The target was a DUF6129 domain-containing protein from Rhodocyclales, possibly a single domain of it.

Target sequence: MIEAALLAKVMGQVSSRPQIADDELVRHLRATFPGVHFSVCSDDDMPPKLPAAAGNDYCRLYYVDSGDHCLKLTTDAAAATGLVVALCDQDEP

Starting nanobody, numbered sequentially along the chain: QVQLQESGGGLVQAGGSLRLSCKASGIILSNNLNTWYRQAPGKERELVALITIRDLPLTVDSVKGRFTISRDNVQNTVYLEMNNLKPEDTAVYYCNARNGKRKLDYWGQGTQVTVSS

Structure prediction before any mutation:
């Protein structure tokens, strides 16, 4: 079960750290929201028509039901055990 | 020139297994999003599985962990391993490679999978 309030908190954590490295972001999110699976990728690395659960200028979030080697995308927040965080491109140094 | 060539489809009895391959030339698959789609007659094409540039595999709930996507970067080939096949899995399966920055899609011609009871 992933609640809507969690989505907003995750997006806030991403937006406050726009230049964070992906592996550091994953460690931060796991520490901040224990018991939730997190995977990070680029927004460019997701199919363009795949509906996101939430998004802002910094990221799009997708529900997943986590497994061993193969995460399952879901649109059902009650079945979700984690999130894919697809990072949007920002102005880069 | 870019080419994606699917293979491994065919006729299989329910409960059986198949492994689809999509071999690429003219692009490096690991620099692209790689996706398997399927389309049954009279239905819209649907996403089945994807593997990201960072090697994150994702499947859709409708295949319920029966399908596994993987990529062999040496062979420049993406695979879809399909187990416990059901008649509702009958479709033409297409591989897609997408360069998200250039918004370019490359498609294979498809391979037929038919699951009989």
């Amino acid at each position: 079960m992933i609640e809507a309030a969690l989505l907003a908190k995750v997006m806030g954590q991403v937006s406050s750290r726009p230049q964070i490295a992906d592996d550091e972001l994953v460690r931060h999110l796991r520490a901040t929201f224990p018991g939730v699976h997190f995977s990070v990728c680029s927004d460019d690395d997701m199919p363009p028509k795949l509906p996101a659960a939430a998004g802002n200028d910094y990221c799009r979030l997708y529900y997943v039901d986590s497994g061993d080697h193969c995460l399952k995308l879901t649109t059902d927040a009650a079945a979700a055990t984690g999130l894919v965080v697809a990072l949007c491109d920002q102005d880069e140094p | 020139q870019v080419q994606l060539q699917e293979s491994g489809g065919g006729l299989v009895q329910a409960g059986g297994s198949l492994r689809l391959s999509c071999k690429a030339s003219g692009i490096i698959l690991s620099n692209n999003l790689n996706t398997w789609y399927r389309q049954a007659p009279g239905k819209e094409r649907e996403l089945v599985a994807l593997i990201t540039i960072r090697d994150l595999p994702l499947t859709v709930d409708s295949v319920k962990g029966r399908f596994t996507i993987s990529r062999d970067n040496v062979q420049n080939t993406v695979y879809l391993e399909m187990n416990n096949l059901k008649p509702e899995d009958t479709a033409v399966y297409y591989c897609n490679a997408r360069n998200g920055k250039r918004k370019l899609d490359y498609w294979g011609q498809g391979t037929q999978v038919t699951v009989s009871s």

The structures and binding effects described here were computed rather than measured, so they are at best reasonable guesses.

The first step, G100H in the nanobody's CDR3, was disfavored by the calculation. Gly100 had only grazed the target's Asp44, and with histidine there the nanobody could no longer be placed reliably. So faint an original contact did not explain the loss, and the starting design remained the running best.

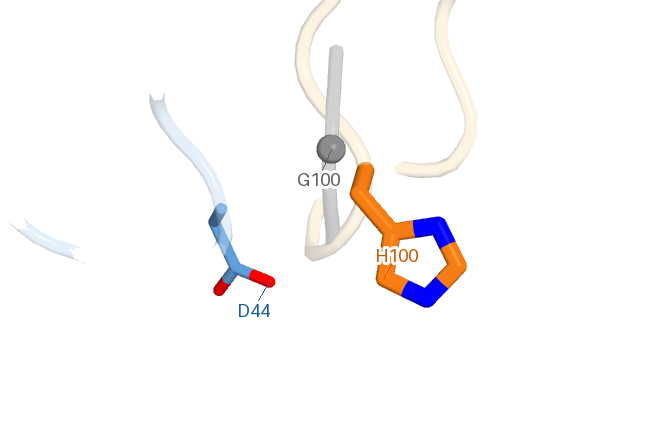
G100H beside the target's Asp44, with the old side chain in gray, the new one in orange and target residues in blue. Dashes in these pictures mark polar contacts in a single prediction; the text counts only contacts that most of the models share.

With L56T in CDR2, predicted affinity decreased sharply. Leu56 had rested against the target's Ser39, whereas the threonine variant had no dependable binding mode. Threonine is shorter and more polar, so it may have lacked the nonpolar reach this site needed.

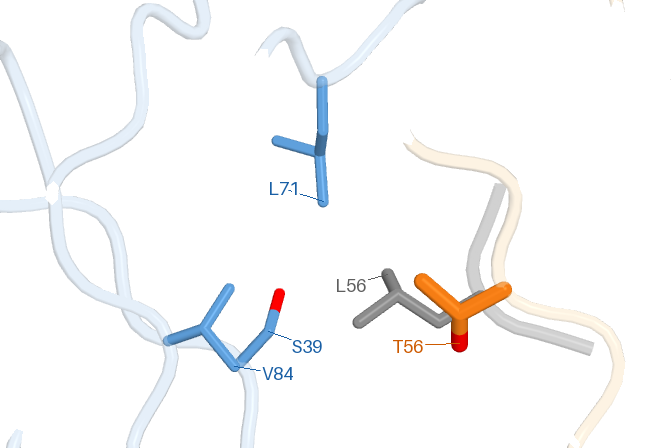
L56T with the target's Ser39, Leu71 and Val84.

The next step paired L58K in CDR2 with K101I in CDR3 and was far inferior by the score. Leu58 had nestled against the target's Leu71, Leu73 and Val84, while Lys101 had formed salt bridges with the target's Asp44 and Asp89. The variant's position on the target became uncertain. Putting a charge into a hydrophobic patch and removing one from an acidic patch could each have been costly, and this step could not separate the two.

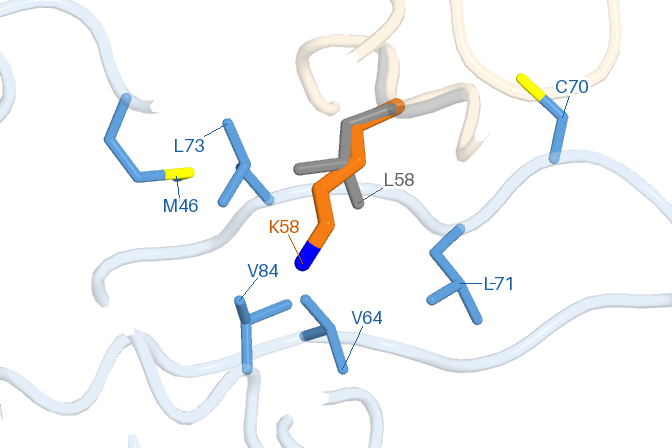
L58K laid onto the earlier design's pose, with target residues including Leu71, Leu73 and Val84.

L56H was expected to reduce affinity greatly. As with threonine, the contact with the target's Ser39 gave way to an unreliable placement. Since both a small polar side chain and a polar ring fared badly, the site probably preferred leucine's aliphatic surface and shape.

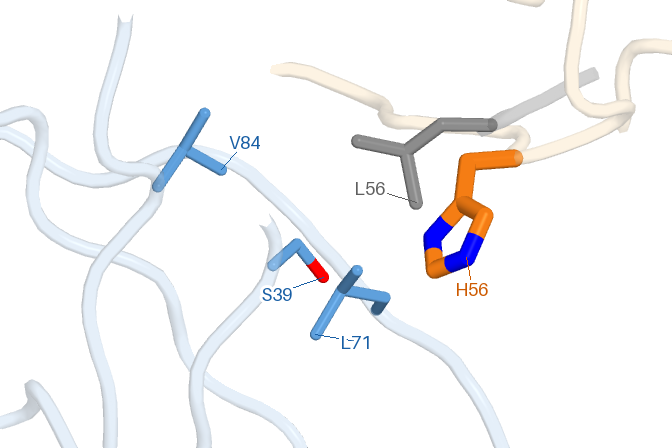
L56H with the target's Ser39, Leu71 and Val84.

L33S in CDR1 was favored by the calculation and became the running best. Leu33 had lain against the target's Asp45, Met46 and Pro47, while serine touched only Asp45. The nanobody's Leu50 also shifted its contact from the target's Pro47 to Met46. A small polar residue may have suited the neighboring carboxylate and let this stretch of the target settle more comfortably, even though the position itself made fewer contacts.

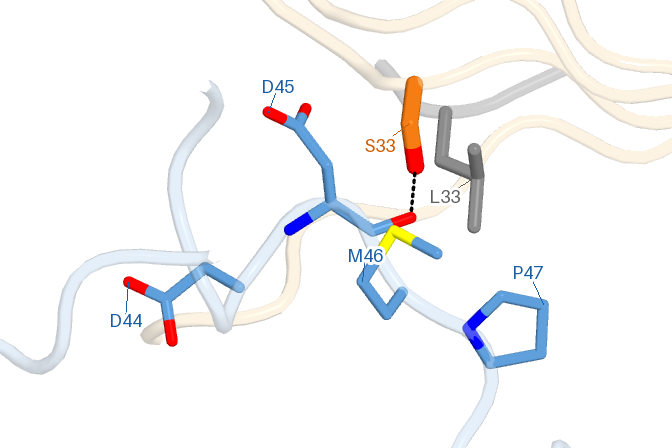
L33S with the target's Asp44, Asp45, Met46 and Pro47.

Predicted affinity decreased steeply when T52K and L56K were made together in CDR2. In the running best, Thr52 sat against the target's Cys41 and Asp45, and Leu56 now reached the target's Leu71 and Val84 as well as Ser39. The double mutant yielded no trustworthy complex. Lysine may have been too long for the first site and too polar for the second, although neither mutation was tested alone.

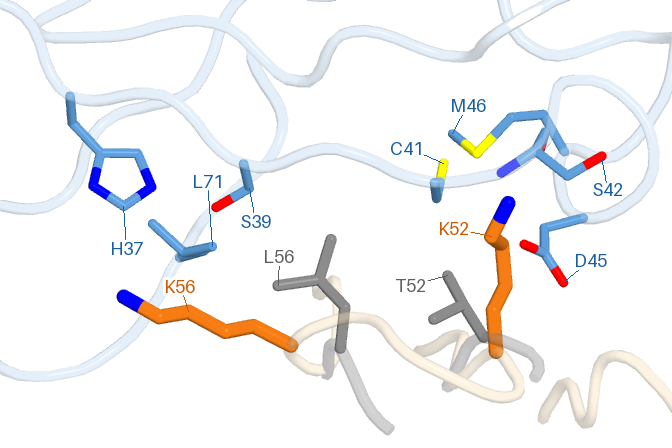
T52K and L56K laid onto the earlier design's pose, with target residues including Ser39, Cys41, Asp45 and Leu71.

P57S in CDR2 left predicted affinity essentially unchanged and was not kept. Proline and serine alike only brushed the target's Leu71, and the nanobody's Leu50 regained its contact with the target's Pro47. The rigid proline ring was apparently not needed to hold the neighboring leucines in place.

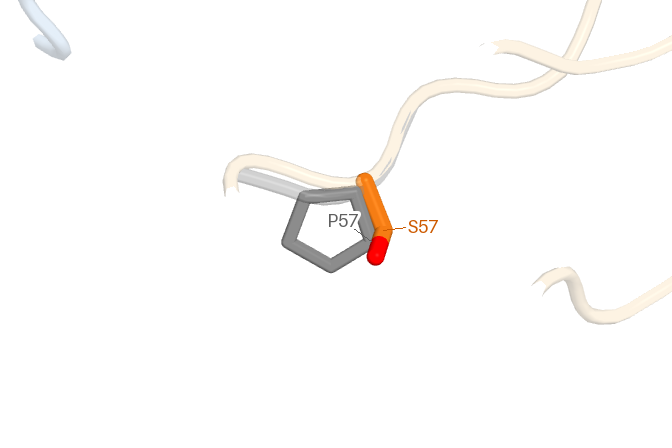
P57S, with no target residue near enough to be drawn.

D55G, also in CDR2, was superior by the score and joined L33S in the running best. Neither aspartate nor glycine touched the target consistently. The nanobody's Leu50 picked up the target's Pro47, but it had done so with P57S to no benefit, so the contacts did not explain the gain. Glycine may have eased the loop's turn, or removing a negative charge may have helped against an acidic target.

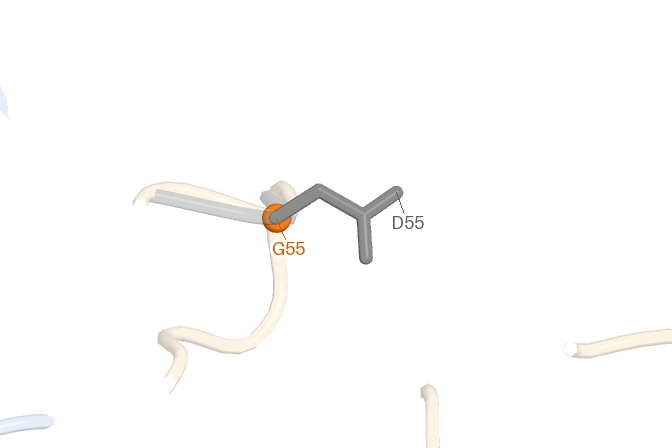
D55G, with no target residue near enough to be drawn.

P57T was neither favored nor disfavored by the calculation, and the running best stood. Threonine skimmed the target's Leu71 just as proline had, while the nanobody's Leu56 lost its contact with that residue. Position 57 again looked tolerant, at least of small polar side chains.

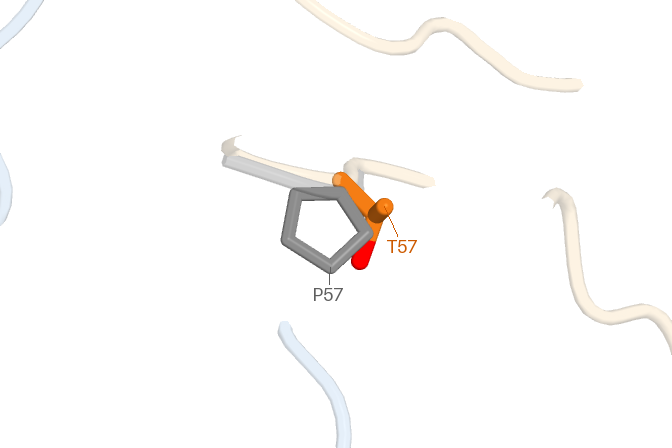
P57T, with no target residue near enough to be drawn.

L58S in CDR2 was expected to reduce affinity by a wide margin. Leu58 had been lodged against the target's Met46, Leu71 and Leu73, and with serine no convincing arrangement emerged. Serine would leave this greasy patch largely uncovered. Made alone, the mutation supported the idea that position 58 was a hydrophobic anchor, in keeping with the earlier lysine variant.

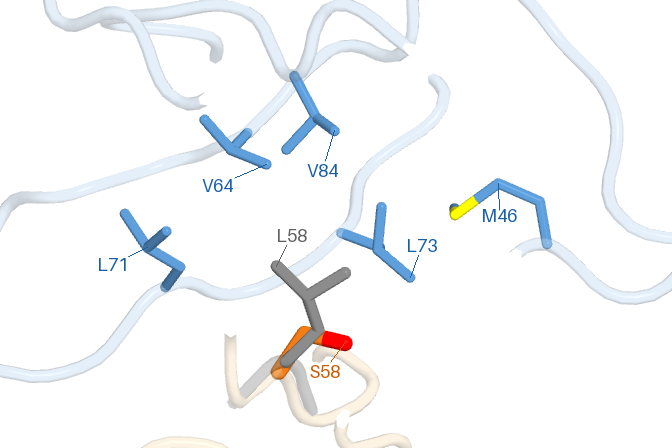
L58S laid onto the earlier design's pose, with target residues including Met46, Leu71 and Leu73.

The CDR3 combination of R98F and G100L was inferior by the score. Arg98 had leaned on the target's Pro48, and phenylalanine spread across the target's Asp45, Met46, Pro47 and Pro48. Leu100 replaced glycine's glancing touch on the target's Asp44 with packing and a backbone-to-backbone hydrogen bond. The nanobody's Lys101 also packed against Asp44, while its framework Leu47 lost the target's Pro47. The added contacts evidently did not compensate, perhaps because a positive charge had been removed beside an acidic surface, but the two mutations could not be judged separately.

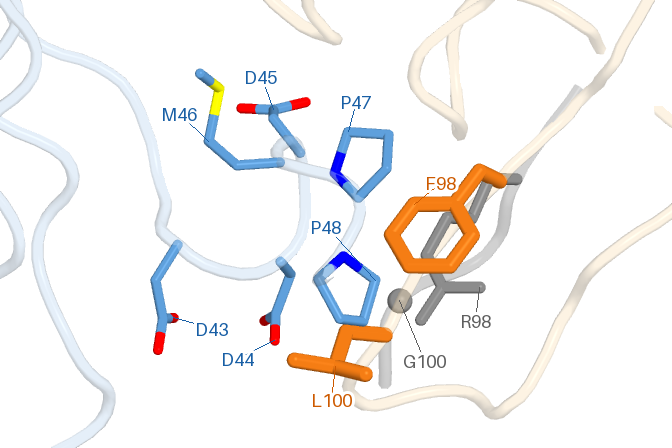
R98F and G100L with the target's stretch from Asp43 to Pro48.

Predicted affinity decreased with K101T in CDR3. The salt bridge from Lys101 to the target's Asp44 became a hydrogen bond from threonine, and the nanobody's Leu47 again lost touch with the target's Pro47. A short neutral donor seemed a poor substitute for a long, positively charged side chain among these carboxylates.

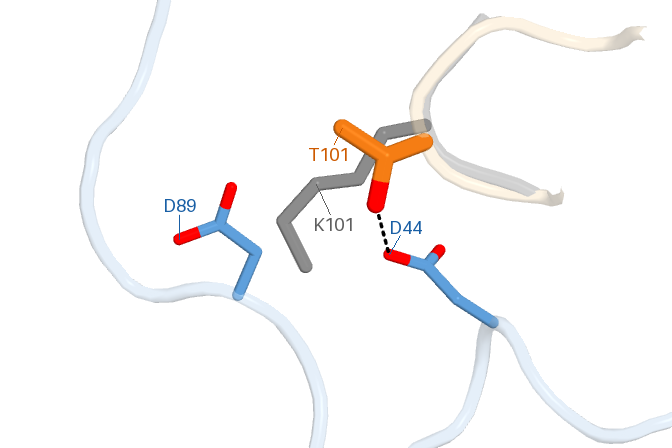
K101T with the target's Asp44 and Asp89.

T52Y in CDR2 together with G100R in CDR3 was strongly disfavored by the calculation. Thr52 had fitted against the target's Cys41 and Asp45, and Gly100 had scarcely reached the target's Asp44. The variant could not be positioned with confidence. Tyrosine may have crowded the threonine's site, and any attraction between arginine and Asp44 was not enough to rescue the pair.

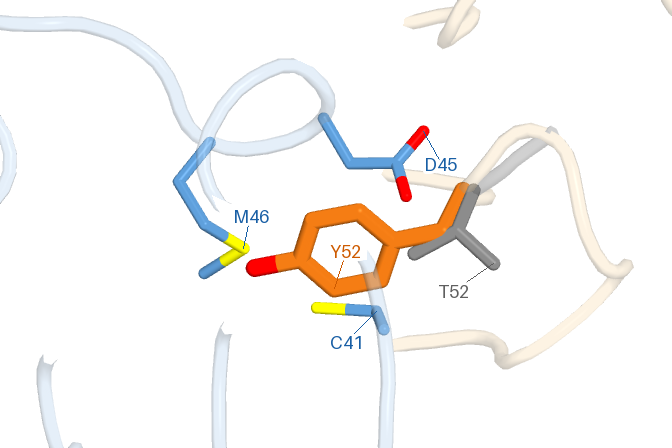
T52Y laid onto the earlier design's pose, with the target's Cys41, Asp45 and Met46.

The step combining S33F in CDR1 with G100Y in CDR3 was expected to reduce affinity severely. In the running best, Ser33 both touched the target's Asp45 and hydrogen-bonded to its backbone, while Gly100 made only its marginal contact with the target's Asp44. With the two aromatic rings, the modelled complex became unreliable. Phenylalanine lacks serine's hydroxyl and restored bulk where trimming had helped, though the tyrosine may have contributed too.

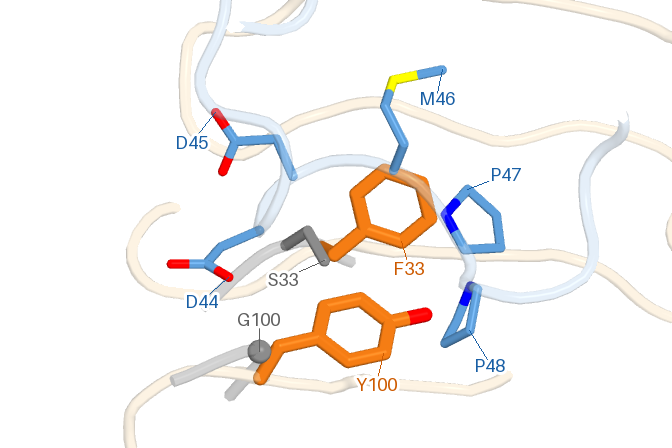
S33F and G100Y with the target's stretch from Asp44 to Pro48.

R98M in CDR3 was inferior by the score. Methionine traded arginine's contact with the target's Pro48 for contacts with the target's Asp45 and Pro47. The nanobody's Gly100 and Lys101 gained backbone hydrogen bonds to the target's Asp44, and Lys101 packed against it as well. As in the phenylalanine variant, extra contacts came with a poorer result, suggesting that arginine's charge mattered more than added nonpolar surface.

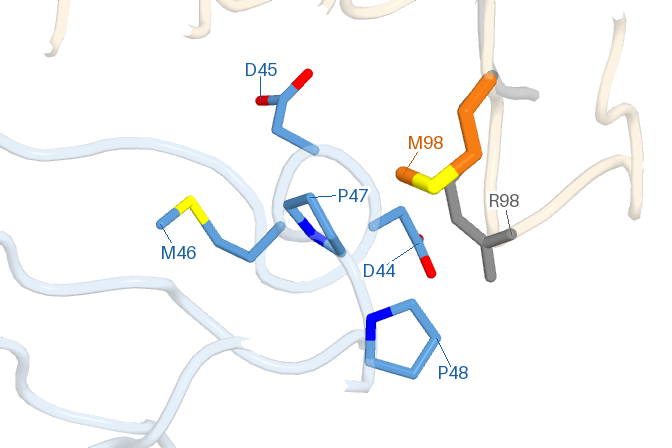
R98M with the target's stretch from Asp44 to Pro48.

For T52E in CDR2, predicted affinity decreased drastically. Threonine's contacts with the target's Cys41 and Asp45 were replaced by an uncertain placement. Glutamate would bring a negative charge next to Asp45, but variants carrying lysine or tyrosine here had also fared badly, alongside other mutations. Limited room was a plausible common cause.

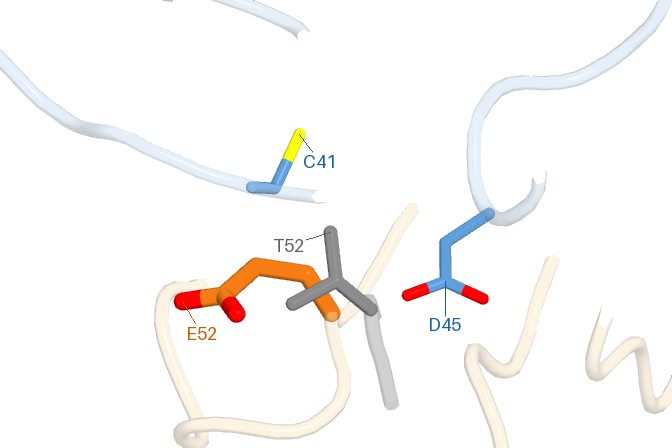
T52E with the target's Cys41 and Asp45.

N32F in CDR1 together with I53T in CDR2 was expected to enhance affinity, and the pair was carried forward. Position 32 had no consistent target contact as either asparagine or phenylalanine. Thr53 kept isoleucine's packing and backbone hydrogen bond to the target's Asp45 and added another hydrogen bond to it, as a hydroxyl beside a carboxylate readily can. The nanobody's Arg98 gained a salt bridge with the target's Asp44 and a hydrogen bond to its backbone, and Gly100 gained a backbone hydrogen bond to the same residue. Threonine offered the more visible explanation, but neither mutation was isolated, so an indirect contribution from phenylalanine remained possible.

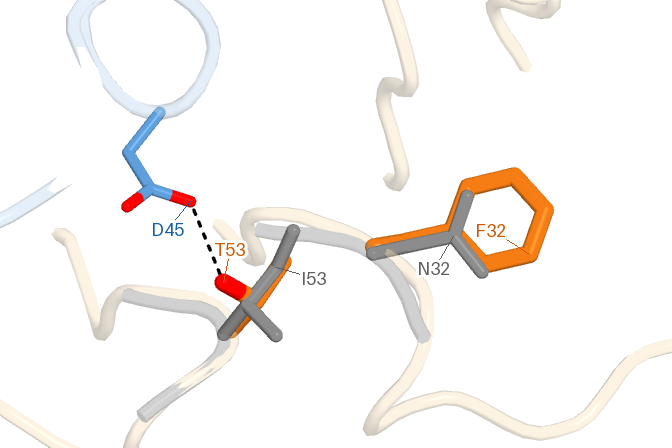
I53T and N32F with the target's Asp45.

The best design overall carried N32F, L33S, I53T and D55G. It was far superior to the starting nanobody by the score, and its interface was predicted with confidence.

Final nanobody sequence: QVQLQESGGGLVQAGGSLRLSCKASGIILSNFSNTWYRQAPGKERELVALITTRGLPLTVDSVKGRFTISRDNVQNTVYLEMNNLKPEDTAVYYCNARNGKRKLDYWGQGTQVTVSS

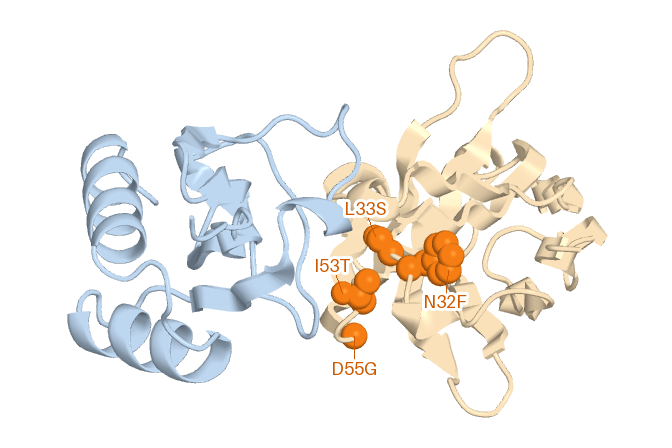
The whole final complex, with the target in pale blue, the nanobody in pale orange and the side chains that differ from the start as orange spheres.

The predictions favored a binder that matched hydrophobic and acidic parts of this target with different chemistry. The patch formed by the target's Met46, Leu71, Leu73 and Val84 called for aliphatic side chains, supplied by the nanobody's Leu58 and by Leu56, which also covered the target's Ser39. Nearby, the nanobody's Thr59 and Asp61 made backbone-to-backbone hydrogen bonds to the target, both with Leu73 and Thr59 also with Leu71. The nanobody's Leu47 and Leu50 rested on the target's Pro47. These supporting contacts were not probed by mutation, nor was the salt bridge from the nanobody's Arg54 to the target's Asp22.

Around the target's Asp45, the calculation preferred small hydroxyl-bearing residues, namely Ser33, Thr52 and, with less direct evidence, Thr53. Toward the target's Asp44 and Asp89, it preferred long positive side chains, Arg98 and Lys101. Glycine was favored over aspartate at nanobody position 55, no variant replacing Gly100 did better, and position 57 accepted serine or threonine. The predictions argued against polar replacements for Leu56 or Leu58, bulk at position 33, larger or charged residues at position 52, and giving up the positive charges of Arg98 or Lys101, even in exchange for more contacts.